Scientist: The target is the ribonuclease P protein component from Bacillota: MEKSKKVQTLKENHLFSRLYSRGKSVSSKTVAVYSMKNYAADGTRVGITVSKSRGNAVVRNRTKRKLREAYRALHPFVKENFLIVIVARQACVSASVADITEDLYNLLQKAALLKNRT

The starting nanobody, numbered sequentially along its chain, is: QVQLQESGGGLVQAGGSLRLSCAAAGRTSSILTMGWFRQAPGKEREFVGTMLLKFGLTYYADSVKGRFIISRDNAKNTVYLQMNSLKPEDTAVYYCAASLSYDLDSGYADYWGQGTQVTVSS

This is the structural model for those sequences.
Amino acid sequence: MEKSKKVQTLKENHLFSRLYSRGKSVSSKTVAVYSMKNYAADGTRVGITVSKSRGNAVVRNRTKRKLREAYRALHPFVKENFLIVIVARQACVSASVADITEDLYNLLQKAALLKNRT
Amino acid sequence: QVQLQESGGGLVQAGGSLRLSCAAAGRTSSILTMGWFRQAPGKEREFVGTMLLKFGLTYYADSVKGRFIISRDNAKNTVYLQMNSLKPEDTAVYYCAASLSYDLDSGYADYWGQGTQVTVSS
Repeated sequence: MEKSKKVQTLKENHLFSRLYSRGKSVSSKTVAVYSMKNYAADGTRVGITVSKSRGNAVVRNRTKRKLREAYRALHPFVKENFLIVIVARQACVSASVADITEDLYNLLQKAALLKNRT
Repeated sequence: QVQLQESGGGLVQAGGSLRLSCAAAGRTSSILTMGWFRQAPGKEREFVGTMLLKFGLTYYADSVKGRFIISRDNAKNTVYLQMNSLKPEDTAVYYCAASLSYDLDSGYADYWGQGTQVTVSS
């Protein structure tokens, strides 16, 4: 397993709250992304939110899994030292991983979270 | 439903360069990633690099990073592997792989080519 494919999770409720209130936000059909600089400089940390309004536990777990898969594919290209929260919108529930990945790519680019190509 | 054909293998001196090609034919519209694996004699197949086709993003194994470059011909469903600064340890059969998902580096691919031999002499 390549080291660059390991995703550090964001677990702290107060950081989610801070991202929602003060973070840069961008949205697409299937997902929204909130981001801010991680001044602790201990890498990029990613949280995923699927609200109870998206469905029962089975639906929410499947949706969360799709978001993890989409982000994992893009993670090697994401800048270091950011806090990121990815929020499932209603359309995410029925969307394919490919569609979610495309939306997520566009949002990460719009939020200036992708590394410059070298 | 997808056929992958590699070409461009051969014998090259250490420090030299070689370019491999992989042409995809058949029902190619569902392919999300194309990439390269290699297998040296007596060793397990290892990931070399991948391209996320829609985005043009490339990702490489640490052992080849900076020396190998994946590119594509948008018109021809063809992906290339430019191998520079070749070392004897790059000697292997190189396989083109394609996937219906973005997760190629885990060793899973939906389609595989037949392989092309690359031999790097010292």

All structures and binding effects here are computed, not measured.

What impact does Thr33Glu/Leu52Tyr have on the nanobody's binding?

Colleague: Predicted binding is about the same, so the starting design remains the current lead. In CDR2, Leu52 only grazes the target, whereas Tyr52 rests against target Ala73 and Phe77 and hydrogen-bonds to the Ala73 backbone. Position 33 in CDR1 makes no steady contact either way. Possibly offsetting the gain, binder Tyr102 leaves target Ala98, and binder Asp103 loses its salt bridge to target Arg72.

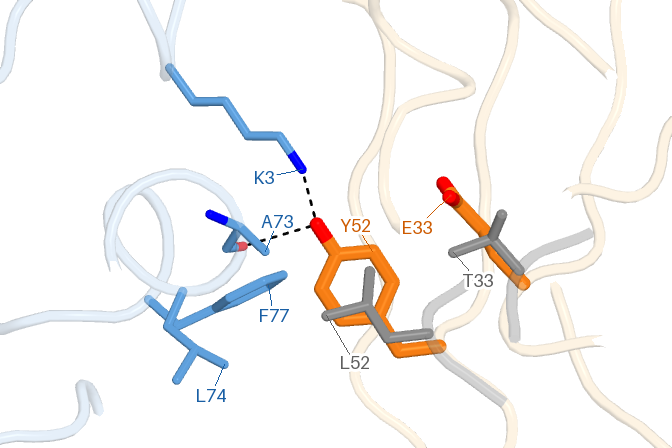
Leu52Tyr and Thr33Glu with target Ala73, Leu74 and Phe77, showing old side chains in gray, new ones in orange and target residues in blue. Here and below, any dashes link polar atoms that lie close in one sampled model; only those that persist from model to model count as bonds in the text.

Scientist: Is Gly56Trp/Tyr59Leu expected to keep, gain or lose binding?

Colleague: It is likely to gain, and becomes the current lead. In CDR2, Tyr59 lies against target Glu2, Lys5, Pro76 and Phe77 and hydrogen-bonds to Ser4, while Leu59 keeps only Pro76. Gly56 brushes target Arg117, but Trp56 finds no steady partner. Binder Tyr102 does gain contact with target Glu102, yet the mostly reduced contacts don't readily explain the improvement.

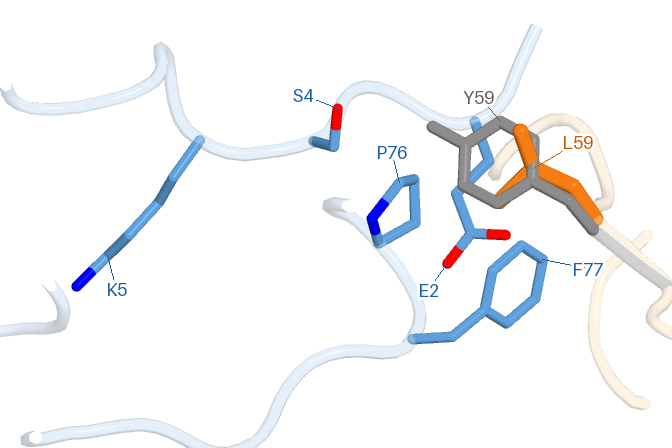
Tyr59Leu with target Glu2, Ser4, Lys5, Pro76 and Phe77.

Scientist: With Leu57Phe/Asp105Glu, is binding tightened or loosened?

Colleague: Greatly loosened, by the look of the prediction. Leu57 in CDR2 nestles against target Phe77 and Tyr105, and Phe57 extends that to Leu114 and Arg117. In CDR3, Asp105 skims target Met1 and Arg72, while Glu105 meets Lys3. The added contacts don't account for the loss, and either substitution could be responsible.

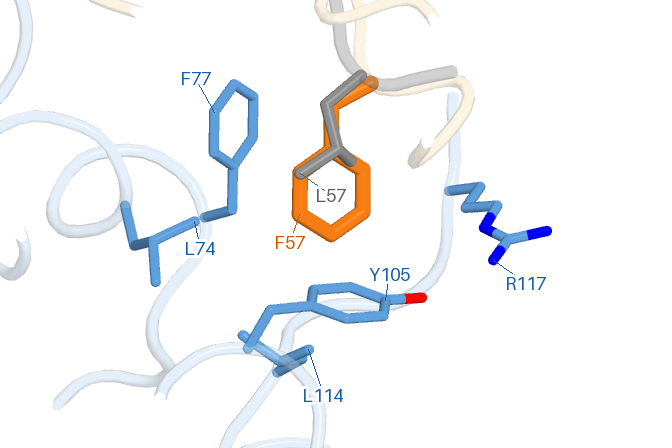
Leu57Phe with target Phe77, Tyr105, Leu114 and Arg117.

Scientist: If I introduce Tyr102Arg/Asp103Tyr, does binding go down?

Colleague: Yes, it drops sharply in the model. In CDR3, Tyr102 covers target Ala98, Thr101 and Glu102, hydrogen-bonding to the last, and Asp103 forms a salt bridge with target Arg72. The mutant binds in a shifted pose, with Tyr103 against target Pro76 and Arg102 near Arg72. Trading attraction to that arginine for repulsion plausibly hurts, as may losing the Tyr102 ring.

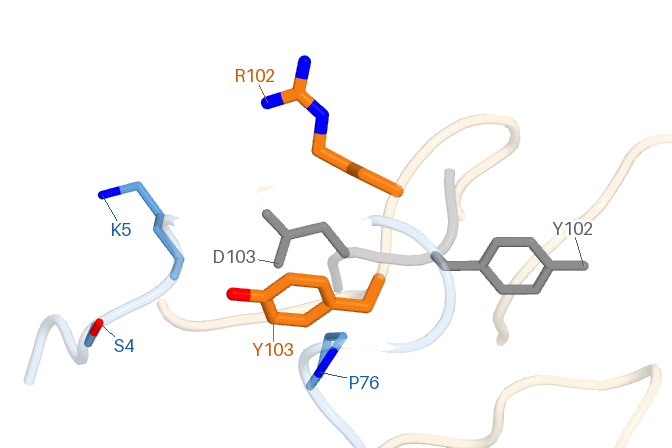
Tyr102Arg/Asp103Tyr with target Ser4, Lys5 and Pro76, the old binder laid onto the new pose.

Scientist: Before I order Leu57Ala/Leu59Val, does it hurt binding?

Colleague: Yes, predicted binding suffers badly. No reliable docking emerges, so there are no new contacts to read. Both side chains shrink, which may leave too little hydrophobic surface against target Phe77, Tyr105 and Pro76.

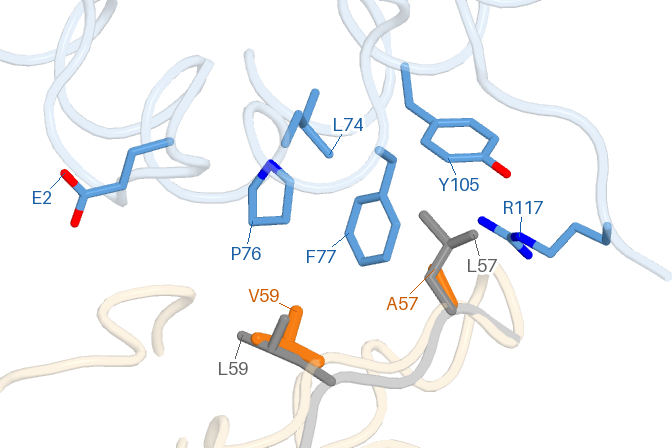
Leu57Ala/Leu59Val with target Pro76, Phe77 and Tyr105.

Scientist: How does Leu57Arg/Leu59Ile affect binding strength?

Colleague: Computed strength decreases greatly. Arg57 keeps target Phe77 and hydrogen-bonds to target Tyr105 and the Lys115 backbone, but it also presses against the like-charged Arg117. Ile59 adds target Phe77 to the Pro76 contact. A positive charge where leucine met aromatic rings may cost more than the new bonds return.

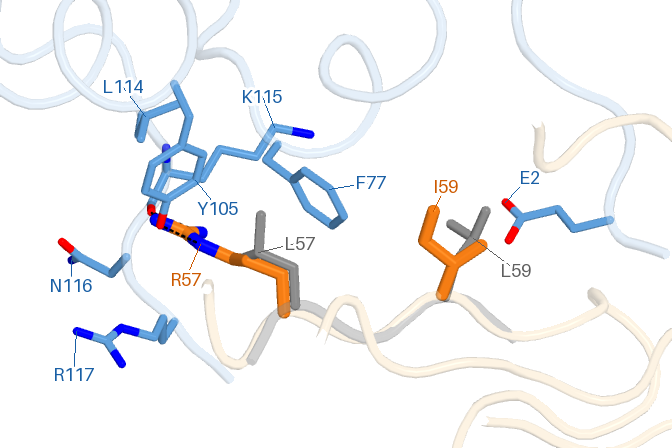
Leu57Arg/Leu59Ile with target Phe77, Tyr105, Lys115 and Arg117.

Scientist: Should Phe55Met/Tyr102Ala keep, gain or lose binding?

Colleague: It is likely to lose a great deal. Phe55 in CDR2 spans target Leu74, Thr101, Glu102 and Tyr105, and Met55 holds all but Leu74. Ala102 gives up tyrosine's contacts and hydrogen bond, landing by target Glu69 and Ala73 as the pose shifts. The two rings may help seat the nanobody, though their contributions can't be separated here.

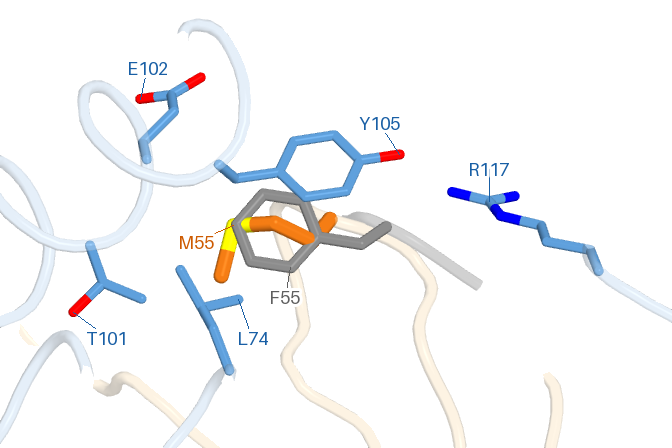
Phe55Met with target Leu74, Thr101, Glu102 and Tyr105.

Scientist: Does Leu57Ile/Tyr102His tighten or loosen binding?

Colleague: It is predicted to loosen it severely. The model cannot place this mutant with confidence. Isoleucine branches closer to the backbone than leucine and may fit target Phe77 and Tyr105 less well, while histidine may fall short of target Glu102. Both ideas are conjecture.

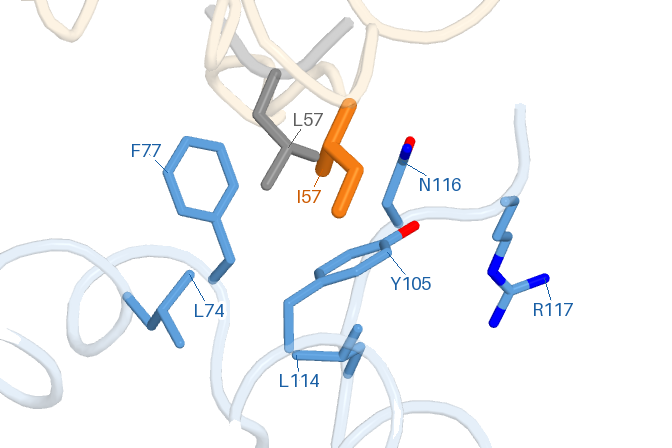
Leu57Ile with target Leu74, Phe77 and Tyr105.

Scientist: And with Leu57Trp/Thr58Leu, does binding go down?

Colleague: Yes, it is expected to fall steeply. Trp57 keeps target Phe77 and Tyr105, hydrogen-bonds to the latter, and spreads over target Leu114 through Arg117. Binder position 58 only skims target Phe77, before and after. Binder Phe55 loses target Leu74, so the bulky ring may disturb its neighbours' fit.

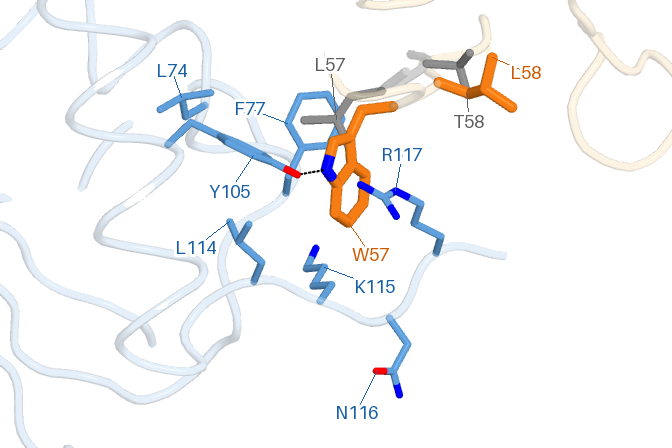
Leu57Trp/Thr58Leu with target Leu74, Phe77, Tyr105 and Leu114 through Arg117.

Scientist: Would Leu52Tyr/Ser101Asn hurt binding?

Colleague: No, it is predicted to help, and this becomes the current lead. Tyr52 again turns a faint contact into packing against target Ala73 and Phe77, with a hydrogen bond to the Ala73 backbone. In CDR3, Asn101 grazes target Ala98, where serine had no steady partner. Binder Tyr102 leaves Ala98 but gains a backbone hydrogen bond to target Arg72, while binder Asp103 loses its bridge there. Tyr52 looks well suited, but it was neutral alongside Thr33Glu, so it can't take sole credit.

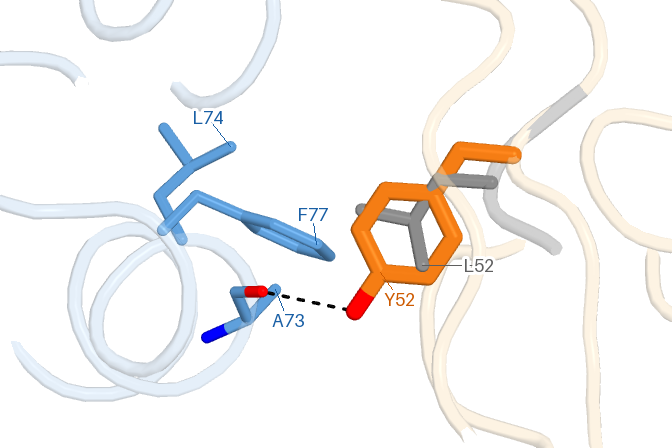
Leu52Tyr with target Ala73, Leu74 and Phe77.

Scientist: What is the impact of Tyr52Lys/Ser106Thr?

Colleague: Predicted binding decreases. Lys52 still touches target Ala73 but loses the backbone hydrogen bond and Phe77. In CDR3, Thr106 sits more firmly against target Arg72 than serine does. That apparently doesn't make up for losing a ring that offers both packing and a hydrogen-bonding hydroxyl.

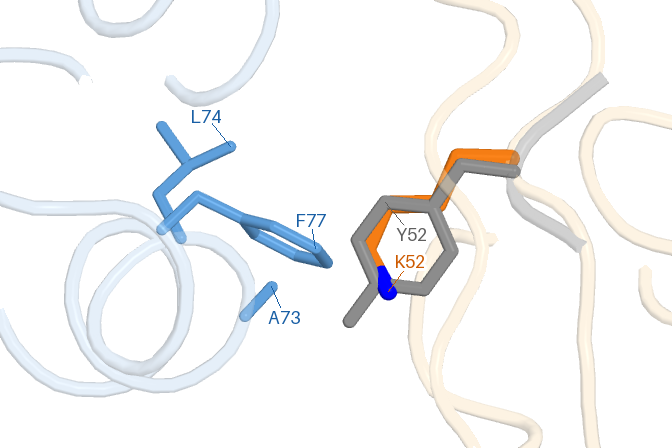
Tyr52Lys with target Ala73, Leu74 and Phe77.

Scientist: Is Leu57Phe/Thr58Val expected to keep, gain or lose binding?

Colleague: It is likely to lose. Phe57 adds target Arg117 to leucine's contacts with Phe77 and Tyr105, and Val58 stays as marginal as threonine. The contacts show no clear fault, but both Phe57 mutants fare worse, suggesting that shape matters more than reach here.

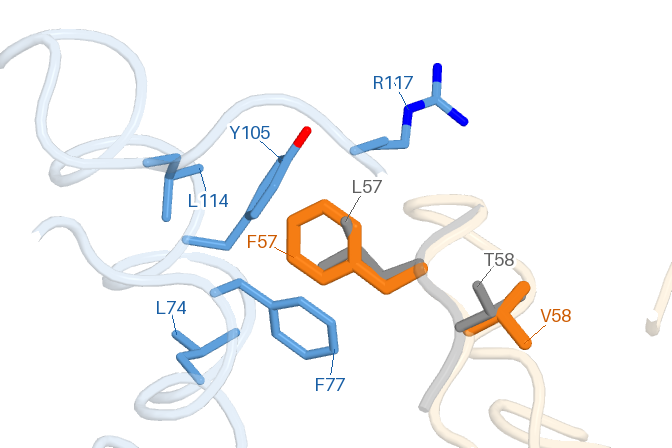
Leu57Phe/Thr58Val with target Phe77, Tyr105 and Arg117.

Scientist: With Trp56Gly/Ser106Thr/Tyr108Lys, is binding tightened or loosened?

Colleague: Tightened, according to the model, making this the current lead. Position 56 returns to glycine and still just brushes target Arg117, position 106 still grazes target Arg72, and position 108 in CDR3 has no steady contact either way. Elsewhere, binder Tyr102 regains target Ala98, and framework Asp62 escapes the like charge of target Glu2, though binder Asp103 approaches target Glu69. The benefit may be indirect, and no single substitution can be credited.

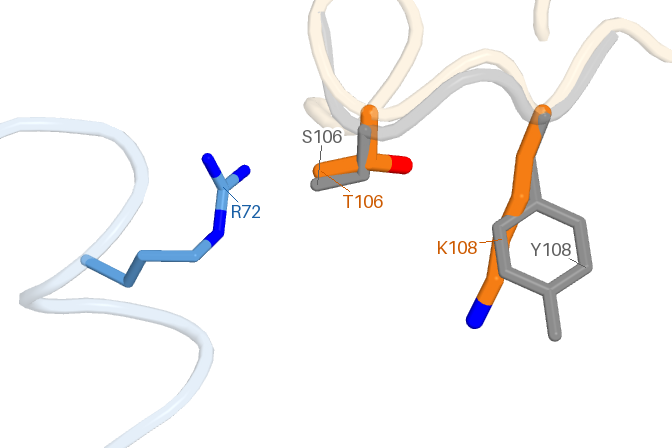
Ser106Thr and Tyr108Lys with target Arg72.

Scientist: If I introduce Phe55Leu/Leu59Asn/Asp105Glu, does binding go down?

Colleague: Yes, the prediction has it dropping. Leu55 retains target Tyr105 but loses phenylalanine's contact with Glu102 and the backbone hydrogen bond to Arg117. Asn59 puts a polar group against target Pro76 and Phe77. Binder Asp105 forms a salt bridge with target Arg72 in the current lead, whereas Glu105 merely grazes Ala73. Any of these could contribute.

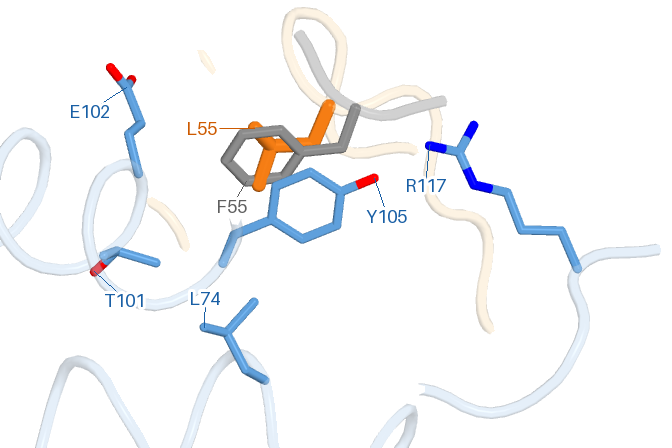
Phe55Leu with target Glu102, Tyr105 and Arg117.

Scientist: Before Lys54His/Leu57Tyr/Asp105Thr goes on the order sheet, does it hurt binding?

Colleague: Yes, computed binding suffers heavily. No trustworthy arrangement of the complex appears. The mutant removes the charges behind the salt bridges from CDR2 Lys54 to target Glu102 and from binder Asp105 to target Arg72, and it enlarges position 57. Those are plausible causes, but they can't be told apart.

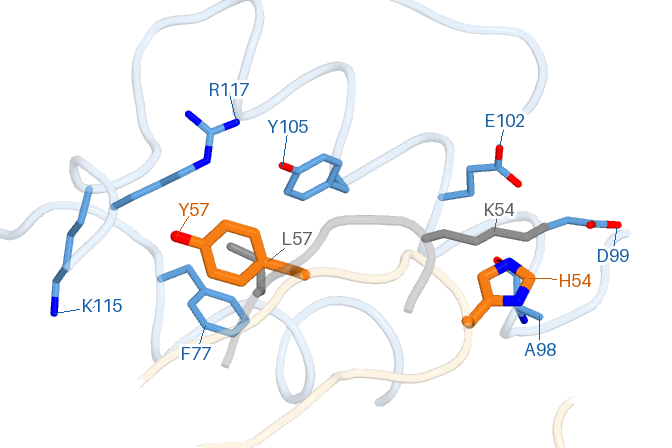
Leu57Tyr and Lys54His with target Phe77, Glu102 and Tyr105.

Scientist: What does Tyr52Leu/Lys54Ile do to binding strength?

Colleague: Predicted strength decreases greatly. Leu52 keeps target Phe77 but loses Ala73 and its hydrogen bond. Ile54 has no steady partner, so the bridge to target Glu102 disappears. The pose shifts, also breaking binder Tyr102's hydrogen bond to Glu102 and binder Asp62's salt bridge to target Lys5. These polar links may be what keeps the surfaces aligned.

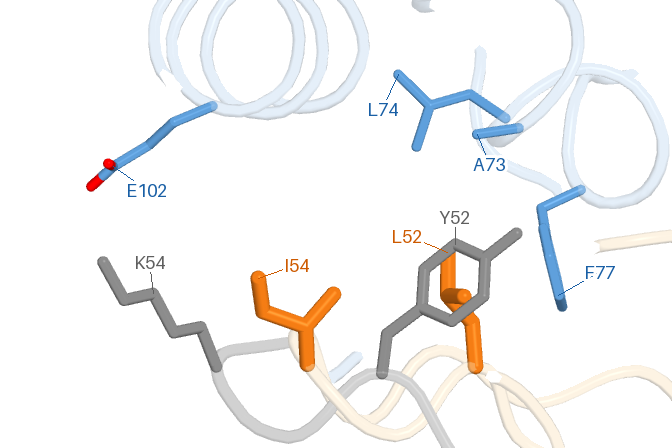
Tyr52Leu/Lys54Ile with target Ala73, Phe77 and Glu102.

Scientist: Is Tyr102Val/Thr106Glu expected to keep, gain or lose binding?

Colleague: It is likely to lose substantially. Val102 touches only target Ala73, giving up Ala98, Thr101 and the hydrogen bonds with Glu102 and Arg72. Glu106 meets target Lys5, where threonine skimmed Arg72. As the pose shifts, binder Tyr52 loses its hydrogen bond and binder Leu59 leaves target Pro76. This fits Tyr102 being an anchor, although it never changes alone.

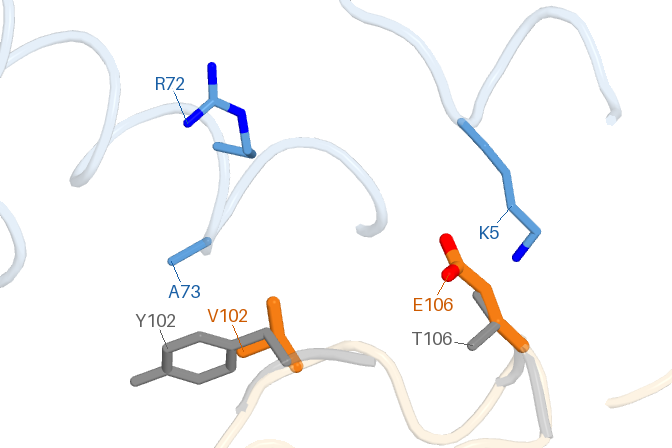
Tyr102Val/Thr106Glu with target Lys5, Arg72 and Ala73, the old binder laid onto the new pose.

Scientist: Which design comes out best overall?

Colleague: The current lead, carrying Leu52Tyr/Tyr59Leu/Ser101Asn/Ser106Thr/Tyr108Lys relative to the start. It is predicted to bind far better than the starting nanobody, with a confidently modelled interface.

Its sequence is: QVQLQESGGGLVQAGGSLRLSCAAAGRTSSILTMGWFRQAPGKEREFVGTMYLKFGLTLYADSVKGRFIISRDNAKNTVYLQMNSLKPEDTAVYYCAASLNYDLDTGKADYWGQGTQVTVSS

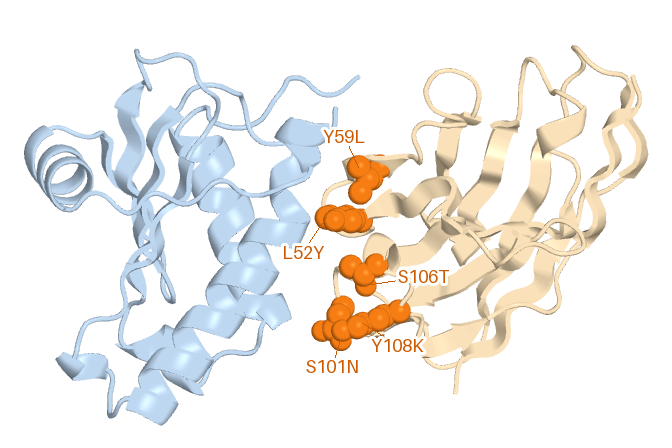
The whole final complex, with the target pale blue, the binder pale orange and side chains that differ from the start as orange spheres.

Scientist: What does this target want from a binder?

Colleague: The predictions favor a close hydrophobic fit to its helices, held by polar links. In CDR2, that means tyrosine at 52 for target Ala73 and Phe77, phenylalanine at 55 for target Glu102 and Tyr105, leucine at 57 for target Phe77 and Tyr105, and leucine at 59 for target Pro76. In CDR3, tyrosine at 102 supplies both a ring and a hydrogen bond to target Glu102. Binder Lys54, Asp105 and Asp62 provide opposite charges for target Glu102, Arg72 and Lys5, respectively.

The predictions argue against replacing binder Tyr102 or Lys54, putting positive charge beside target Arg72 or Arg117, and adding bulk just to make more contacts. Every mutant that replaces binder Leu57 fares worse, whether the new side chain is smaller, larger, differently branched or charged. Because substitutions always come in groups, these preferences are inferences from recurring patterns.